The target is aspartate 1-decarboxylase from Bacteroidota.

Target sequence: MHHNILKAKIHTVRVTEANVKYKGSITIDEDLLDAAKIKKYEQLYINNASNGSRIMTYVLPGKRGSGEVCMNGGAALHAKEGDIVHVLAFCSLSDEELDKHIPLVVFTDENNHIESIEEYL

Starting minibinder sequence: SMKIQEVLDRTSNETLKRVARILLENGIEDTQQFAEKYKEAKKLGITKQETAAFFDYAFELQQQ

All structures and effects on binding described here are computed predictions, not measurements.

## Candidate 1

K39H/K48R is predicted to be beneficial relative to the starting design. On binder helix 3, H39 lies against target D109 and E110, where lysine reaches only E110. On helix 4, R48 keeps the packing against target F107 but trades links to S116 and E118 for a salt bridge with E115. Either replacement could account for the gain. Both enter the reference, the best design so far, on which each new candidate is built and against which it is judged.

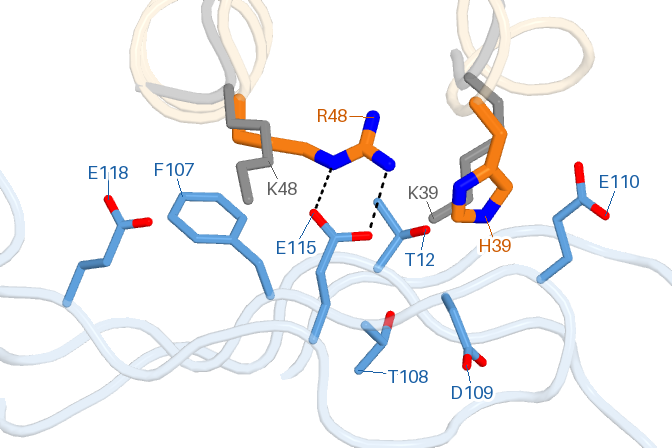
K39H/K48R near target F107, D109, E110 and E115, with old side chains in gray, new ones in orange and target residues in blue. Only one of the repeated predictions is pictured each time, with dashes for its possible hydrogen bonds; the text counts only contacts that most of the models share.

## Candidate 2

Q32A/H39P is predicted to be neutral, and the reference stays as it is. Alanine preserves the glutamine's contact with target S50, whereas proline gives up the histidine's contacts with D109 and E110. Binder Y38 loses its hydrogen bonds to target H11, but new ones from binder A53 and Q62 may compensate.

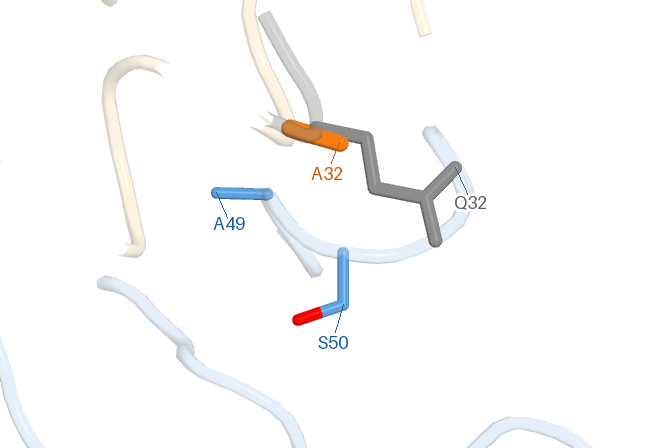
Q32A beside target A49 and S50.

## Candidate 3

H39L/D56F comes out behind in the prediction. L39 retains contact with target E110 but not D109. Binder D56 forms a salt bridge with target K9 and a hydrogen bond with Y120, while phenylalanine, whose side chain can form neither, only grazes them. Losing these polar links is a plausible cause, although the leucine may contribute.

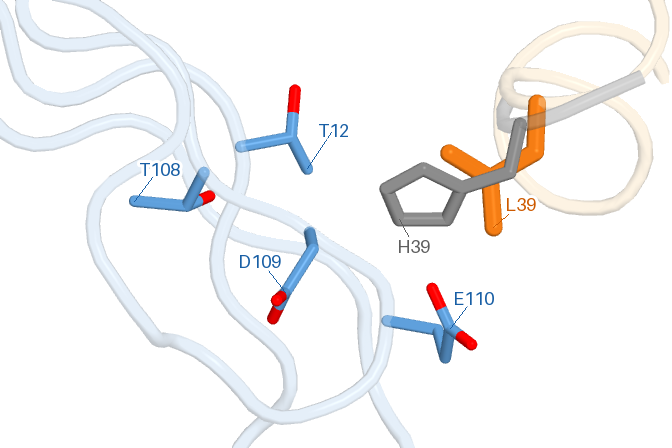
H39L near target T12, T108, D109 and E110.

## Candidate 4

A52E/F59Q is predicted to be strongly deleterious. In the reference, binder A52 rests against target H11, and binder F59 covers target N47, N48, A49 and G52. The candidate cannot be placed reliably on the target, so its contacts are unknown. Adding a charge at a small packing position and removing a broad aromatic face could both be costly.

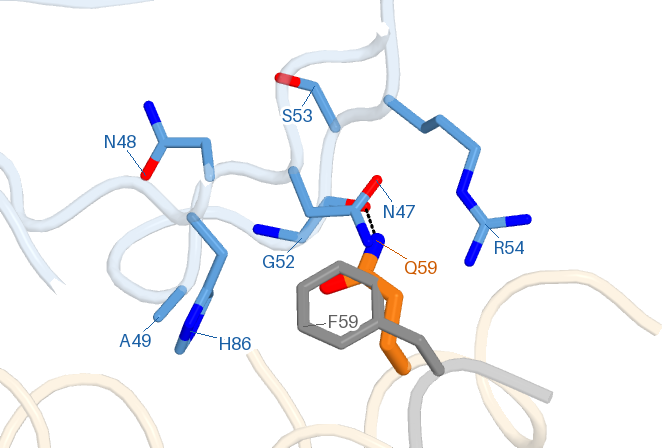
F59Q with target N47, N48, A49 and G52.

## Candidate 5

R48V/F59N falls far behind in the prediction. No dependable bound arrangement emerges, leaving only the old contacts to interpret. Valine cannot reproduce the salt bridge from binder R48 to target E115, and asparagine offers less surface than phenylalanine to the target patch around N47 and A49. Both polar replacements of F59 accompany large losses, which suggests that the ring matters, though neither is tested alone.

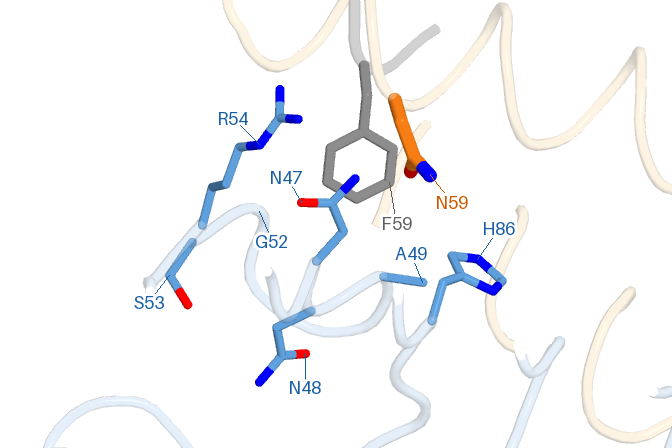
F59N facing target N47, N48, A49 and G52.

## Candidate 6

On its own, A52F is predicted to be deleterious. The ring extends the alanine's contact with target H11 to T12 and F107, but the binder shifts. Its Y38 loses the hydrogen bonds to target H11 and its A35 leaves target A49, while both pick up target R14. Phenylalanine appears too bulky to fit without disturbing the contacts of helix 3.

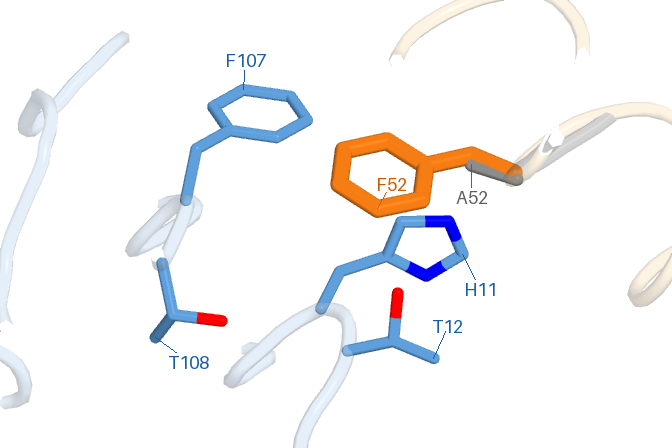
A52F near target H11, T12 and F107, with the old binder superimposed on the new pose.

## Candidate 7

A52V comes out ahead in the prediction and joins K39H/K48R in the reference. Valine keeps the contact with target H11 and adds the aromatic residues F107 and Y120. A modest hydrophobic side chain probably fills space that alanine leaves empty, without forcing the movement seen with phenylalanine.

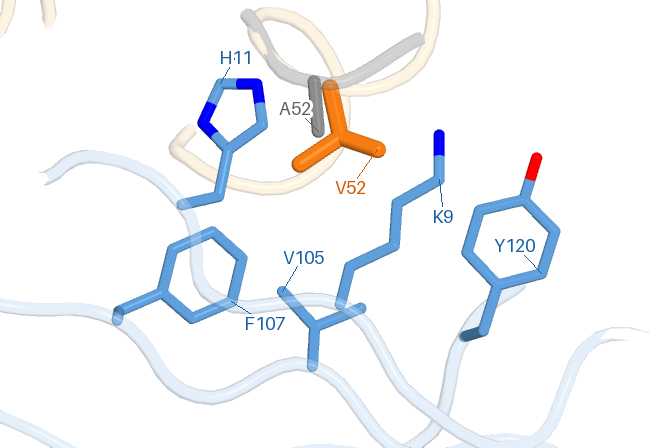
A52V among target K9, H11, V105, F107 and Y120.

## Candidate 8

For T31K/R48I, the predicted effect is strongly deleterious. Binder T31 only brushes target A49, whereas binder R48 lies against target F107 and pairs with E115. The candidate's position on the target is uncertain. As with valine earlier, a short, uncharged residue at position 48 cannot make the salt bridge, a likely cost that cannot be separated from the effect of T31K.

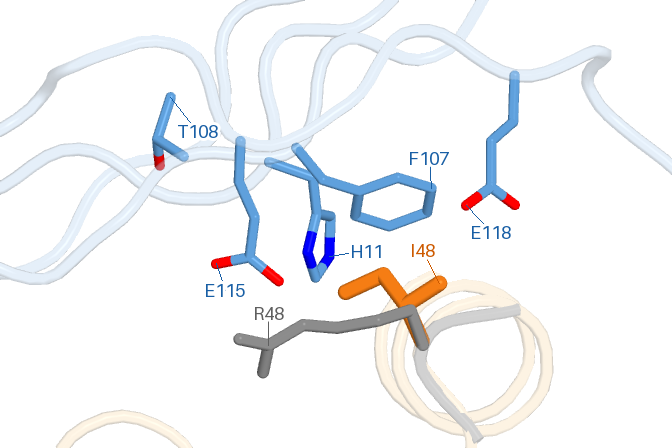
R48I near target F107, E115 and E118, with the variant superimposed on the earlier design's pose.

## Candidate 9

Q49K/Q62T comes out far behind in the prediction. Binder Q49 packs against target F107 and L121 and hydrogen-bonds to E118 and the E119 backbone. Lysine makes no lasting contact, despite a charge complementary to those glutamates. T62 sits more closely against target G52 than glutamine does, so the loss of the Q49 network is the likelier explanation.

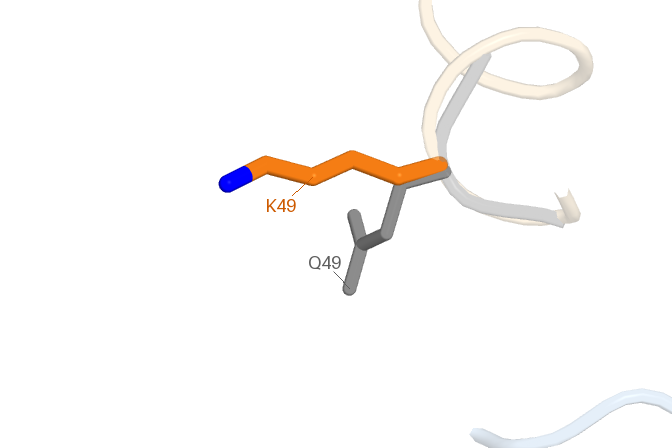
Q49K, with no target residue near enough to be drawn.

## Candidate 10

E36D/E60K is predicted to be strongly deleterious. Both binder glutamates pair with target arginines, E36 with R14 and E60 with R54. Aspartate keeps the charge but is one methylene shorter and only skims R14, while lysine reverses the charge and finds no steady partner. Reach may therefore matter as well as charge, although the two effects are not separated.

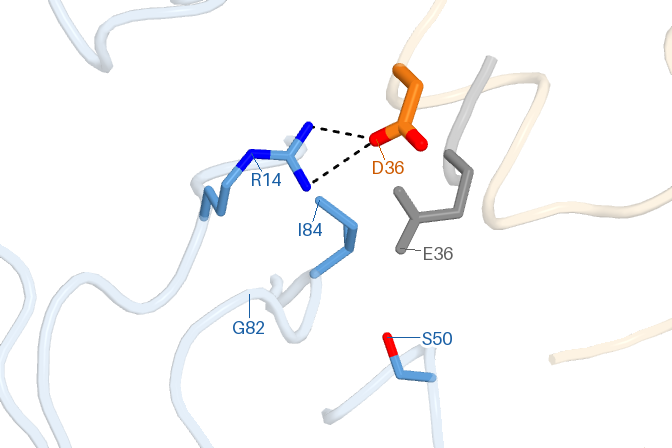
E36D near target R14, S50, G82 and I84.

## Candidate 11

The prediction puts E36A/R48E behind the reference. Alanine removes the salt bridge to target R14. E48 still packs against target F107, but places a negative charge beside E115, the arginine's former partner. Lost attraction and added repulsion probably outweigh a new hydrogen bond from binder T51 to target H11.

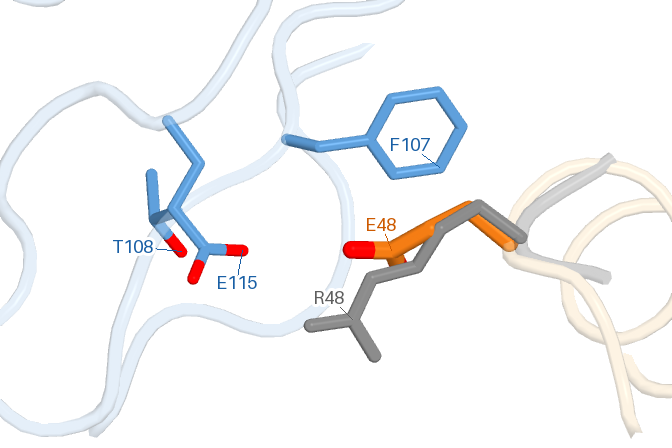
R48E beside target F107, T108 and E115.

## Candidate 12

E36L/D56Q has a strongly deleterious predicted effect. The replacements remove the charges that pair with target R14 and K9, respectively, and no trustworthy model of the complex results. The outcome is consistent with earlier losses involving either position, and suggests that these basic target residues need acidic partners.

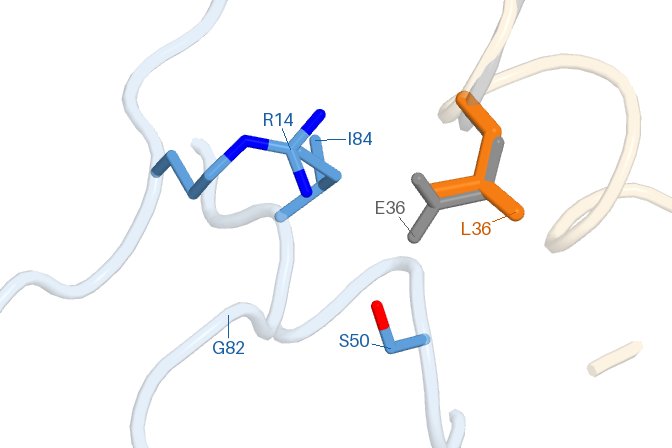
E36L near target R14 and I84, with the variant overlaid on the earlier design's pose.

## Candidate 13

Y38E is neutral in the prediction and is not carried forward. In the current reference, tyrosine packs against target T12. Glutamate instead hydrogen-bonds to T12 and H11 and lies against H11, while binder R48 gains bonds to the target backbone. These polar contacts seem to be an even exchange for the aromatic ring.

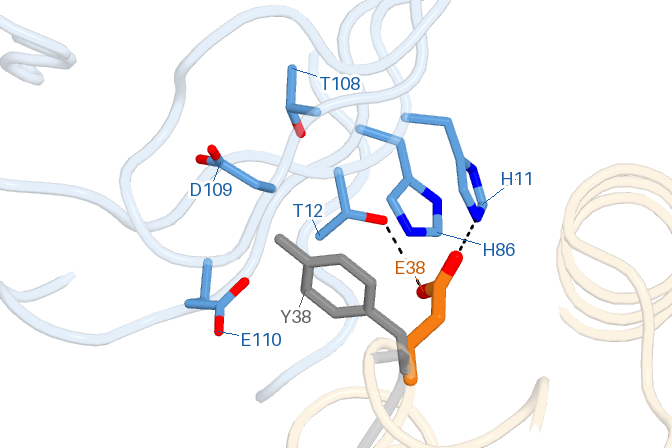
Y38E with target H11, T12 and H86.

## Candidate 14

Q32A, this time alone, is predicted to be beneficial and enters the reference. Like glutamine, alanine contacts target S50. Elsewhere, binder R48 gains a hydrogen bond to the target T108 backbone, and binder E60 loses its salt bridge with target R54, which thus appears dispensable. The contacts do not clearly explain the gain, though alanine's preference for helices may help. Candidate 2 differs in carrying proline at 39 and alanine at 52, either of which could mask the benefit.

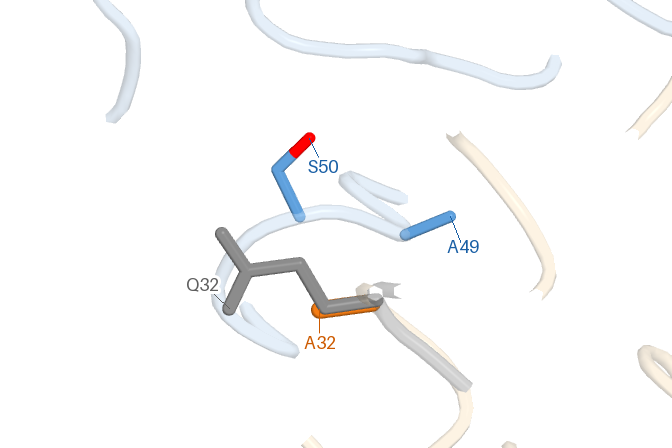
Q32A next to target A49 and S50.

## Candidate 15

H39S/D56S finishes far behind in the prediction. Its binding geometry is unresolved. Serine is probably too small to replace the histidine against target D109 and E110, and it lacks the aspartate's charge for target K9. Every candidate that replaces binder D56 fares worse, though each also carries a second replacement.

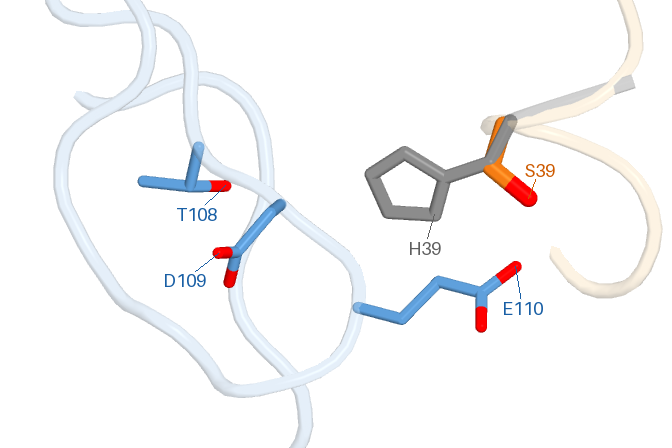
H39S near target T108, D109 and E110, with the variant overlaid on the earlier design's pose.

## Candidate 16

T31R/T51S comes out ahead in the prediction and becomes the reference. Where threonine scarcely reaches target A49, the longer arginine hydrogen-bonds to the backbone of that loop residue. Binder position 51 remains in marginal contact with target H11. Binder Q62 gains a bond to the target G52 backbone, while binder R48 loses its bond to target T108. R31 offers the more visible explanation, but its effect is not isolated.

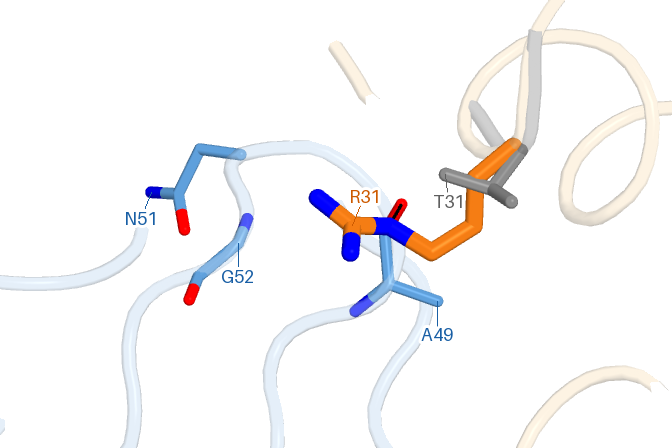
T31R beside target A49, N51 and G52.

## Candidate 17

Q49W/V52K is predicted to be strongly deleterious and is not retained. Tryptophan packs against target V105, F107 and E118 but forfeits the glutamine's hydrogen bonds to E118 and E119. K52 hydrogen-bonds to target Y120, yet loses the valine's contact with F107 and brings a positive charge close to target K9. The salt bridge from binder E36 to target R14 also disappears. Repulsion and lost polar links probably outweigh the new packing.

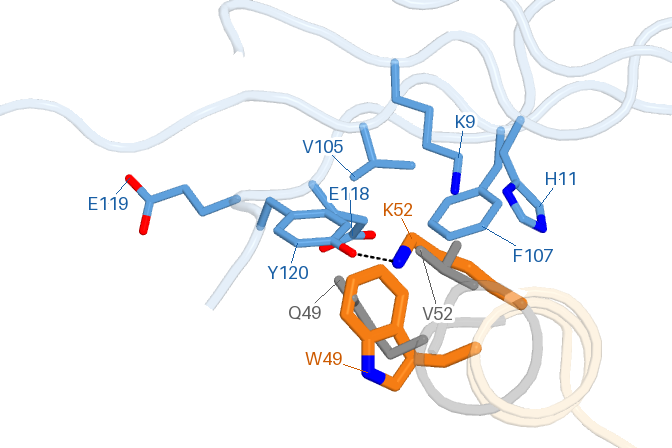
Q49W/V52K among target K9, H11, V105, F107, E118, E119 and Y120.

## Final design and target preferences

The best design is candidate 16, which carries T31R/Q32A/K39H/K48R/T51S/A52V. It comes out far ahead of the starting design in the prediction, and its interface is modelled with confidence.

Final sequence: SMKIQEVLDRTSNETLKRVARILLENGIEDRAQFAEKYHEAKKLGITRQESVAFFDYAFELQQQ

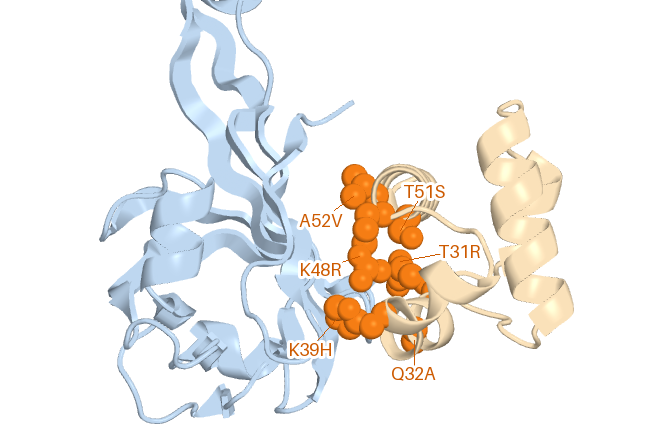
The whole final complex, with the target in pale blue, the binder in pale orange and side chains that differ from the start as orange spheres.

The predictions favor a binder whose helices 3 and 4 lay nonpolar side chains across the target's strands and adjoining loops. The clearest case is binder position 52, where valine suits target H11, F107 and Y120 better than alanine or phenylalanine. Binder A35 and F55 meet the target around A49, I84 and H86, and binder F59 covers target N47 to A49 and G52. Alanine is preferred to glutamine at binder position 32, while position 38 accepts tyrosine or glutamate.

Around this packing, the predictions favor complementary charges and hydrogen bonds, although the evidence comes mostly from paired replacements. Acidic binder residues E36 and D56 meet target R14 and K9, and basic binder residues K42 and R48 meet target E115. The amide of binder Q49 links target E118 and E119, while binder R31, H39 and Q62 bond to the target backbone at A49, D109 and G52, respectively.

The predictions argue against a bulky or charged residue at binder position 52, shortening or neutralizing E36, and removing the charge of D56. They also disfavor candidates with an aliphatic or acidic residue at 48, lysine or tryptophan at 49, or a polar amide in place of the F59 ring.